A minibinder for an oak small heat shock protein domain

The target was an SHSP domain-containing protein from Quercus (oak), possibly one domain of it, with the sequence: MAMENVRRRGIGGRAPSRNHIVEEFVPYSGWTEDVNGRYLLIDLPGFKKEDIKLSIDGSGNMTATGQRQVNEDKMVYFDQSFKLPEKSDADKISGRFEGEILYVTVPKQAVKENVSD

The starting design was an 85-residue minibinder with the sequence: PANIVKIAEYERYVDGKLRPIVEVEADGYPLELIFYRYYARVIYRKGPTVVDIFAPLPENPTEEELRRALDRAVRWLNKHLAVLQ

This is the structural model for those sequences.
């Protein structure tokens, strides 16, 4: 089922934190593409799988968010939105997290359109 | 720190707007930078491989800010390129 949980940017909308320091991390990310799909890699040093959420809305936007506690006073978060490439099959988007990298596979829509042309 | 050599600087239309383009070679990687307001796309091309890196940058970045972004892009490529092939 398509993910409907669109994350608000930053930490808004969650229970109050006791942190005196809230730091935004803006990760480097990279797209690549082959005949089967598009692949997004997001470098998330210091994050764990349970810190991370990936959601897709009905408008073709994909949002990756996460937060982690550094110590009693400091929390670090990220909130990145990605517009899905044209002809992406949003229902089949998958992700895995390994080695502090979020790997997102965005398959291309089936090419049934070629039969119609 | 990466060894960066500027190759070219010009403008072209990208996404319907005329955008500054800088081409460099950074530690042997041929990179095309396309400047947006608060980031650059750093594009690596070699053979069939195309990688499009999102590199945060402030508006009107200084030379030092640009150098740091390129250093990070090179480190990112060093770390991930084998996985992207």
């Amino acid at each position: 089922m398509a993910m409907e949980n669109v994350r608000r940017r930053g930490i808004g909308g969650r229970a109050p934190s006791r942190n005196h320091i809230v730091e935004e991390f803006v990760p480097y990310s990279g797209w690549t593409e082959d005949v089967n799909g598009r692949y997004l890699l997001i470098d998330l040093p210091g994050f764990k799988k349970e810190d991370i959420k990936l959601s897709i809305d009905g408008s073709g936007n994909m949002t990756a968010t996460g937060q982690r506690q550094v110590n009693e006073d400091k929390m670090v978060y990220f909130d990145q939105s990605f517009k899905l490439p044209e002809k992406s099959d949003a229902d089949k988007i998958s992700g895995r997290f390994e080695g502090e990298i979020l790997y997102v596979t965005v398959p291309k829509q089936a090419v049934k359109e070629n039969v119609s042309d | 720190p990466a060894n960066i050599v500027k190759i070219a600087e010009y403008e072209r239309y990208v996404d319907g707007k005329l955008r500054p383009i800088v081409e460099v070679e950074a530690d042997g990687y041929p990179l095309e930078l396309i400047f947006y307001r608060y980031y650059a796309r750093v594009i690596y091309r070699k053979g069939p491989t195309v990688v499009d890196i999102f590199a945060p940058l402030p508006e009107n970045p200084t030379e030092e800010e640009l150098r740091r972004a390129l250093d990070r892009a090179v480190r990112w490529l060093n770390k991930h390129l084998a996985v992207l092939q």

The site lay on the target's strands, around Ser29 to Asp34, Tyr39 to Asp43, Ile101 and Tyr103, and extended into loop residues including Val26 to Tyr28. The binder's fifth strand ran alongside the target, with backbone hydrogen bonds from its Val50, Asp52 and Phe54 to the target's Thr32, Trp31 and Ser29, respectively. The binder's first helix rested on the adjoining surface, from Tyr28 across to Leu41 and Ile101.

All structures and binding changes described here were computed from predicted interfaces, and none was measured. Each trial introduced mutations into the template, meaning the best design up to that point, which at first was the starting design.

The first trial combined p.Val50Lys and p.Val51Ile, and the variant was predicted to outperform the template. Both positions lay on the binder's pairing strand. Lys50 kept the backbone hydrogen bond to the target's Thr32, and Ile51, like the valine before it, only grazed Trp31 and Thr32. These unchanged contacts did not explain the gain or show which mutation supplied it. Both were carried forward.

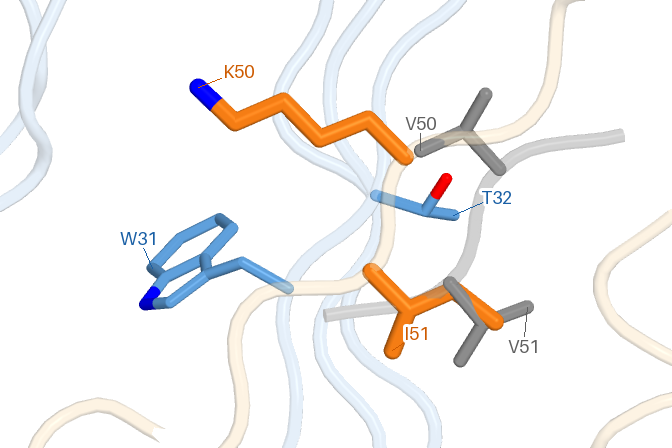
Mutations p.Val50Lys and p.Val51Ile beside the target's Trp31 and Thr32, with old side chains in gray, new ones in orange and target residues in blue. These views use one predicted model apiece and draw its polar contacts as dashes; the discussion ignores those that don't recur across predictions.

When the binder acquired p.Asp15Ser and p.Phe54Ile in the second trial, the complex was predicted to be far less stable, and no reliable binding pose emerged. Asp15 had occupied a binder loop without lasting target contact. Phe54 had paired with the target's Ser29 through the backbone and, in this template, rested against Asn5 and Arg7. A side chain branched close to the backbone may have fitted poorly there, but losing Asp15 could also have disturbed the binder itself. Neither mutation was kept.

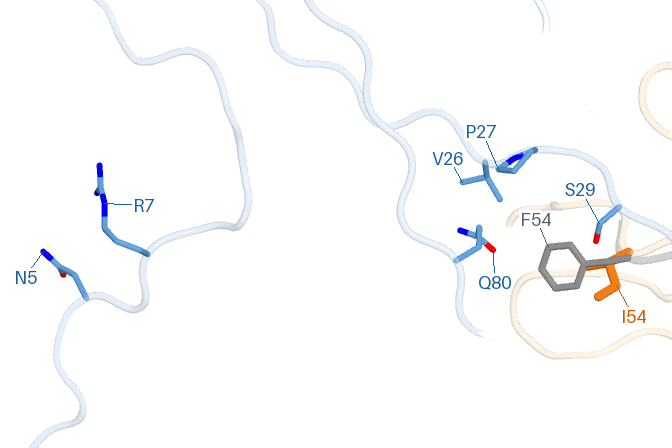
Mutation p.Phe54Ile, with target residues including Asn5, Arg7, Val26 and Ser29.

The third trial concerned p.His80Leu, which was predicted to help binding greatly. On the binder's helix, His80 had touched the target's Leu41, Asp43 and Ile101 and formed a hydrogen bond to Asp43. Leu80 retained only the Leu41 contact, but the interface rearranged around it. The binder's Arg72 gained a salt bridge with Asp43, while its Trp76 gained a hydrogen bond to the Ser29 backbone and a contact with Ile42. Binder Ile53 lost its contact with Tyr28, and Trp76 its contact with Gly30.

A nonpolar side chain probably suited the surface around the target's Leu41 better than a polar ring, with Arg72 taking over as the partner for Asp43. This variant became the template.

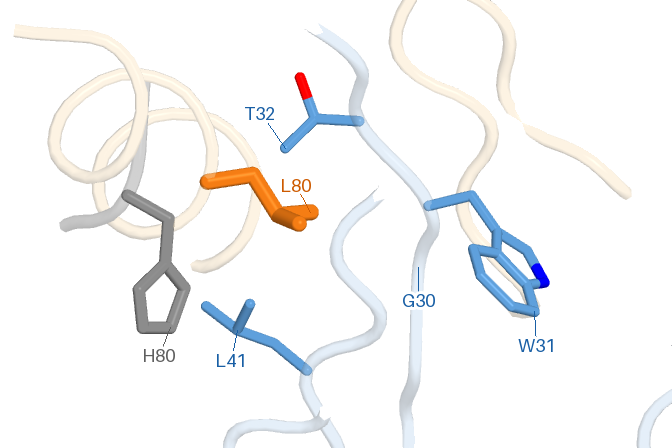
Mutation p.His80Leu, with the old binder laid onto the new pose, beside the target's Gly30, Trp31, Thr32 and Leu41.

With p.Pro56Val, in the fourth trial, the binder was predicted to fall far short of the template, and it could not be placed on the target with confidence. Pro56, at the end of the pairing strand, had nestled against the target's Val26 and Tyr28. Valine is also nonpolar, so the likely loss was the shape and rigidity of proline, whose ring restrains the backbone and stacks well against aromatic residues. The proline was retained.

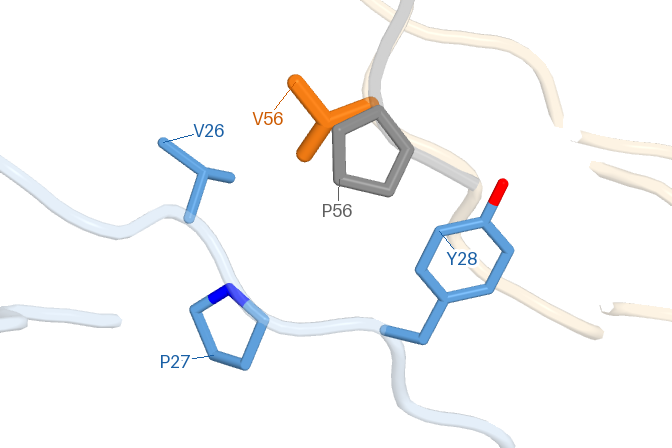
Mutation p.Pro56Val, with the variant laid onto the earlier design's pose, beside the target's Val26, Pro27 and Tyr28.

Given p.Pro48Lys and p.Trp76Leu, the binder of the fifth trial was expected to form a more stable complex. Position 48 lay in a binder loop and made no consistent target contact with either residue. On the helix, Leu76 kept the tryptophan's contacts with the target's Tyr28, Ser29 and Leu41, but gave up Ile42, Asp43, Ile101 and the hydrogen bond to Ser29. The binder's Ala69 also lost a backbone hydrogen bond to Tyr28.

In exchange, the binder's Leu80 reached Trp31 and its Leu84 reached Asp34 and Tyr39. The smaller residue at 76 may have let the end of the helix settle more closely, although a contribution from Lys48 could not be excluded. Both mutations entered the template.

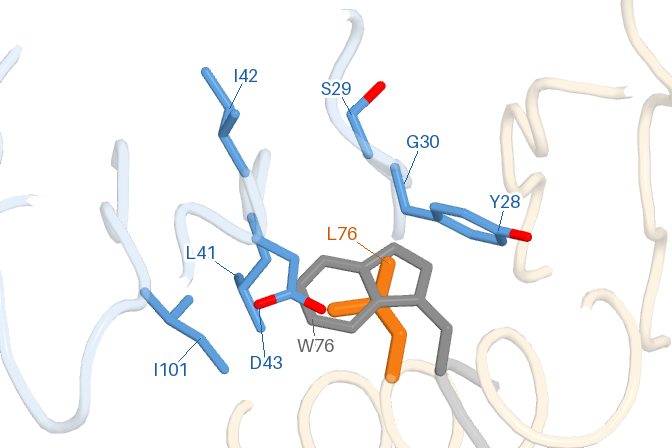
Mutation p.Trp76Leu, with target residues including Tyr28, Ser29, Leu41, Asp43 and Ile101.

The sixth trial turned to p.Ala55Val, which left predicted binding essentially unchanged. This residue of the binder's strand leaned on the target's Tyr28 both before and after. There was apparently room for two more methyl groups, but they found no new partner, and the template kept its alanine.

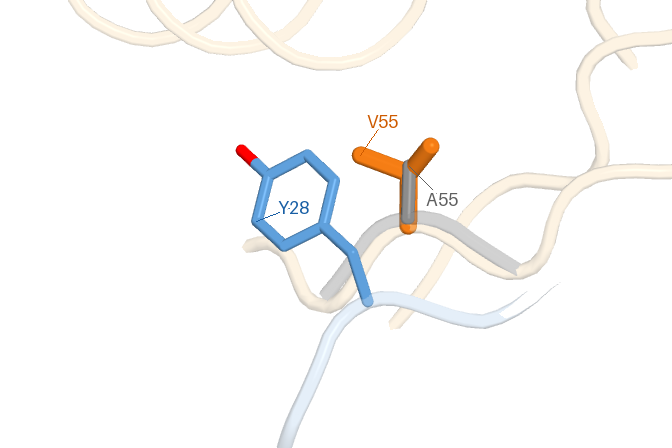
Mutation p.Ala55Val beside the target's Tyr28.

The seventh trial paired p.Arg68Gln with p.Leu80Pro, and this variant was predicted to underperform the template by a wide margin. Gln68 lost only a marginal contact with the target's Tyr28, whereas Pro80 lost the leucine's whole footprint on Gly30, Trp31, Thr32 and Leu41. The binder's Val83 moved from Tyr39, Leu41 and Tyr103 to Arg96, and its Leu84 picked up Leu41 and Tyr103.

Proline cannot donate a helical backbone hydrogen bond, so it probably distorted the helix as well as removing a central side chain. It was the likelier cause, though it was not tested alone. The pair was discarded.

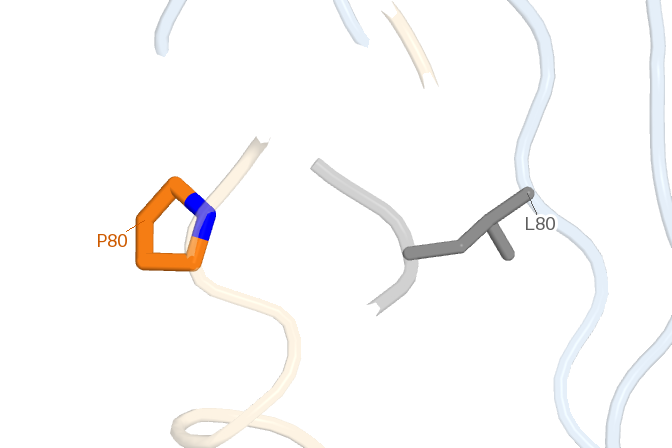
Mutation p.Leu80Pro, with the old binder laid onto the new pose and no target residue near enough to be drawn.

Once p.Leu76Glu and p.Lys79Ala were introduced in the eighth trial, the modelled complex was much less stable and had no dependable pose. On the binder's helix, Leu76 had covered the target's Tyr28, Ser29 and Leu41, and Lys79 had lain against Ile101. Glutamate would place a negative charge on a largely nonpolar patch near the target's Asp43, while alanine would remove the long chain that reached Ile101. Either could have contributed, and neither was adopted.

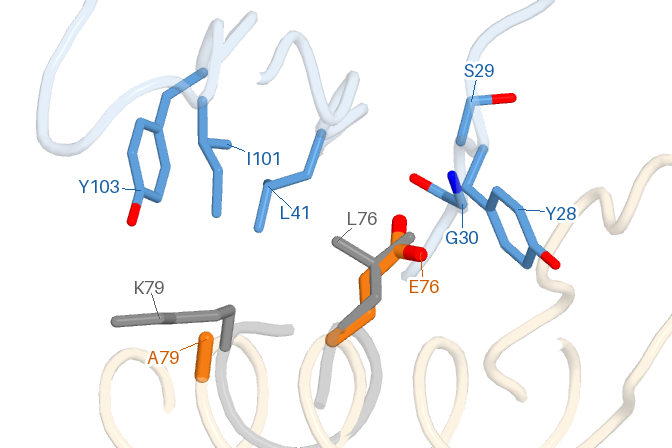
Mutations p.Leu76Glu and p.Lys79Ala, with the variant laid onto the earlier design's pose, beside target residues including Tyr28, Leu41 and Ile101.

The subject of the ninth trial, p.Ala73Val, made no real difference to predicted binding. On the binder's helix, Ala73 had just brushed the target's Tyr28, and valine made firmer contact. Several binder residues already surrounded that ring, so one more may have had little to add. The template was unchanged.

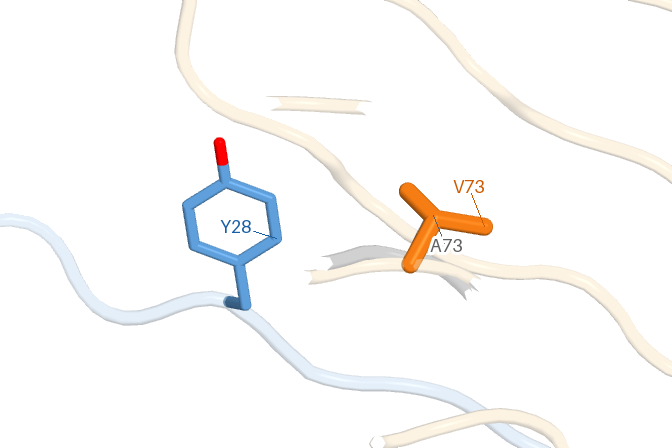
Mutation p.Ala73Val beside the target's Tyr28.

The tenth trial brought together p.Ile51Met and p.Arg68Gln, which were predicted to match the template. The longer Met51 settled against the target's Thr32, which isoleucine had hardly reached, and Gln68 remained at the fringe of Tyr28. Neither mutation was kept, but the tolerance of Gln68 here strengthened the case against Pro80 in the seventh trial.

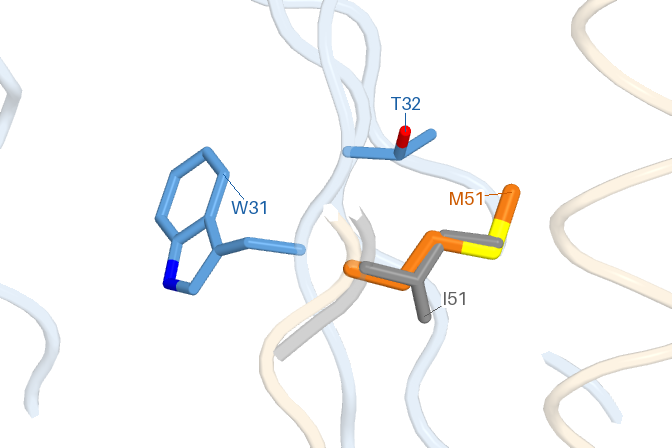
Mutation p.Ile51Met beside the target's Trp31 and Thr32.

With p.Arg68Met alone, in the eleventh trial, the complex was computed to be about as stable as before. Methionine, like arginine, scarcely touched the target's Tyr28. This position on the binder's helix seemed too peripheral for its charge to matter, and the template retained Arg68.

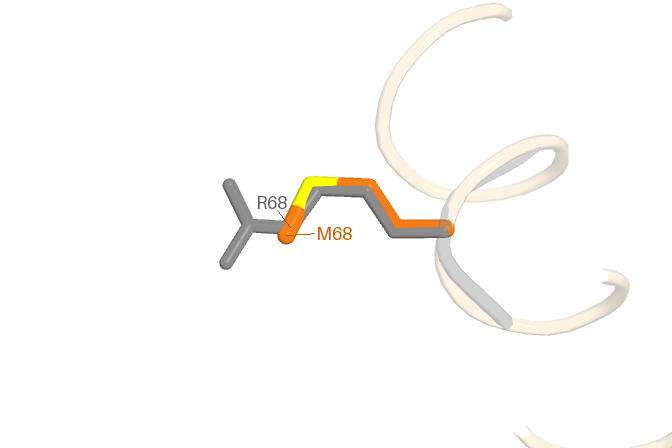
Mutation p.Arg68Met, with no target residue near enough to be drawn.

The twelfth trial examined p.Phe54Leu and p.Ala69Ile, which together neither helped nor hurt predicted binding appreciably. Leu54 preserved the backbone pairing with the target's Ser29 but lost the side-chain contact with Val26. On the helix, Ile69 turned a faint contact with Tyr28 into a fuller one. The two effects may have cancelled, or both may have been small. An aromatic ring at 54 was evidently dispensable in this setting, but the pair was not carried forward.

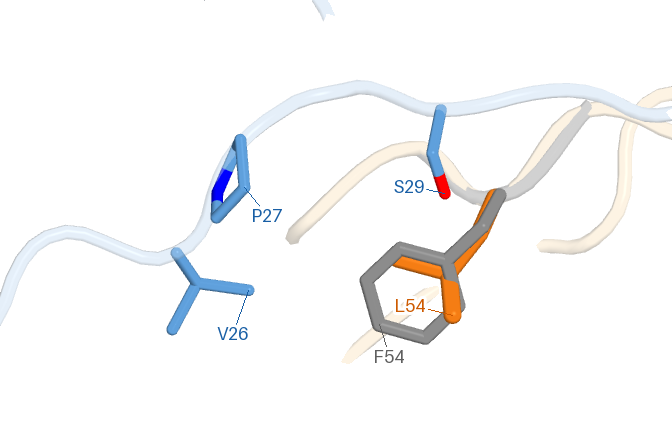
Mutation p.Phe54Leu beside the target's Val26, Pro27 and Ser29.

For p.Asp52Leu and p.Leu84Ile, in the thirteenth trial, the prediction was a binder on a level with the template. Leu52 kept the hydrogen bonding to the target's Trp31, which ran between backbones and so needed no particular side chain. At the end of the helix, Ile84 covered Thr32, Asp34 and Tyr39 just as leucine had, and the binder's Ile51 gained a contact with Thr32. The template stayed as it was.

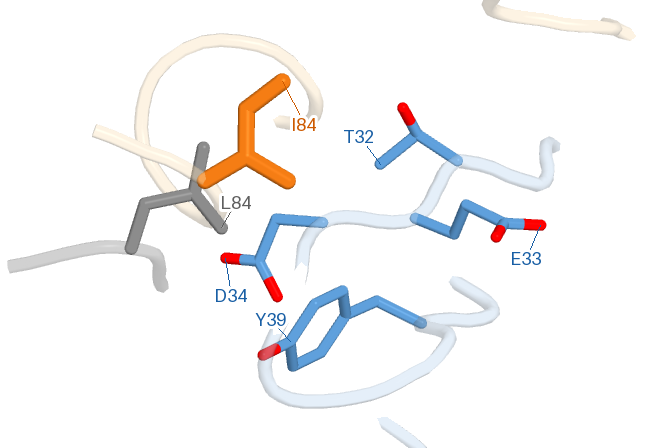
Mutation p.Leu84Ile beside the target's Thr32, Glu33, Asp34 and Tyr39.

When p.Ile51Val restored the starting residue in the fourteenth trial, the complex was expected to be roughly as stable as the template's. Both side chains only skimmed the target's Trp31 and Thr32. This hinted that the first trial's gain owed more to Lys50, although the interface had changed since then. Ile51 was retained.

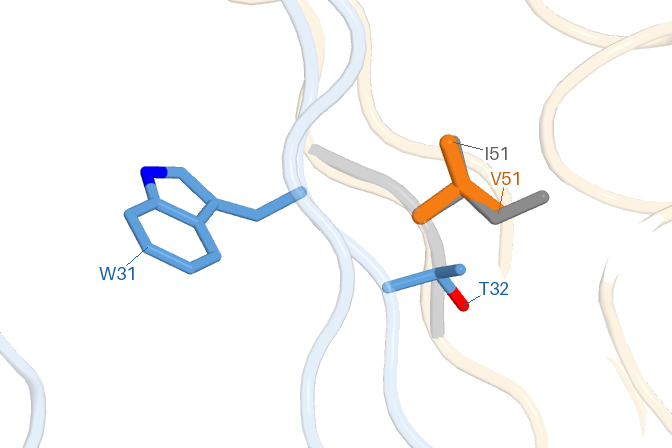
Mutation p.Ile51Val beside the target's Trp31 and Thr32.

The fifteenth trial involved p.Ala73Phe and p.Leu80His, which were predicted to hurt binding severely. Despite its size, Phe73 made no more than glancing contact with the target's Tyr28. His80 still touched Gly30, Trp31 and Leu41, but lost Thr32 and did not recover its earlier hydrogen bond to Asp43. The binder's Leu84 lost Asp34, while its Leu76 gained a contact with Asp43.

The result agreed with the preference for leucine at 80 seen in the third trial, although the bulk of Phe73 may have added to the cost. Both mutations were dropped.

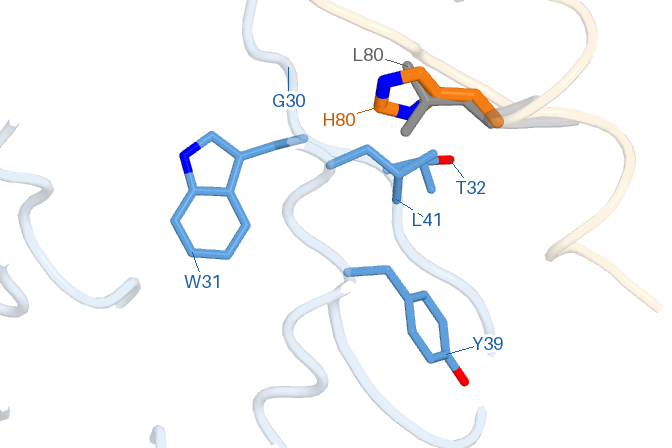
Mutation p.Leu80His beside the target's Gly30, Trp31, Thr32, Tyr39 and Leu41.

In the sixteenth trial, the binder carrying p.Ile51Lys was predicted to underperform the template. Lys51 lay against the target's Thr32 and formed a hydrogen bond to it, but the binder's Lys50 lost its backbone bond to that residue, and its Arg72 lost the salt bridge with Asp43. Since valine and methionine had been tolerated at 51, the charge may have shifted the pose, gaining one interaction at the expense of others. The mutation was not kept.

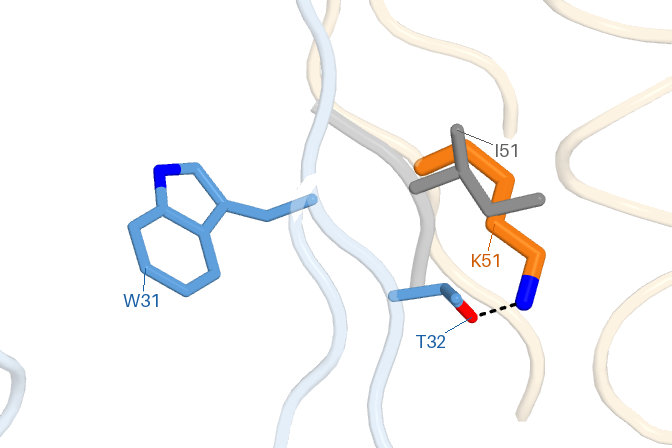
Mutation p.Ile51Lys beside the target's Trp31 and Thr32.

The best design overall was therefore the template from the fifth trial, carrying p.Pro48Lys, p.Val50Lys, p.Val51Ile, p.Trp76Leu and p.His80Leu. Its interface was modelled with confidence, and it was predicted to bind far better than the starting design.

Its sequence was: PANIVKIAEYERYVDGKLRPIVEVEADGYPLELIFYRYYARVIYRKGKTKIDIFAPLPENPTEEELRRALDRAVRLLNKLLAVLQ

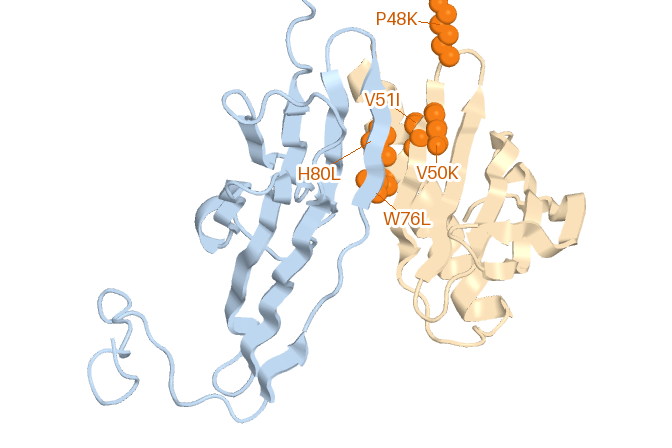
The whole final complex, with the target in pale blue, the binder in pale orange and side chains that differ from the start as orange spheres.

The predictions favored a binder that paired a strand with the target and laid a nonpolar helix face beside it. The strand needed its backbone bonds from positions 50, 52 and 54 to the target's Thr32, Trp31 and Ser29. It also called for proline at 56, against Val26 to Tyr28, an uncharged nonpolar residue at 51, and phenylalanine or leucine at 54.

On the helix, the clearest preference was for leucine at 80, over the target's Gly30 to Thr32 and Leu41. Aliphatic side chains at 76, 83 and 84 extended that surface from Tyr28 to Tyr39 and Tyr103, while the binder's Arg72 met the charge of Asp43 and its Lys79 covered Ile101. Extra bulk around Tyr28 brought no predicted gain. The predictions argued against valine at 56, lysine at 51, and histidine or proline at 80. They also cautioned against isoleucine at 54, glutamate at 76 and alanine at 79, though each of these was tried only alongside another mutation.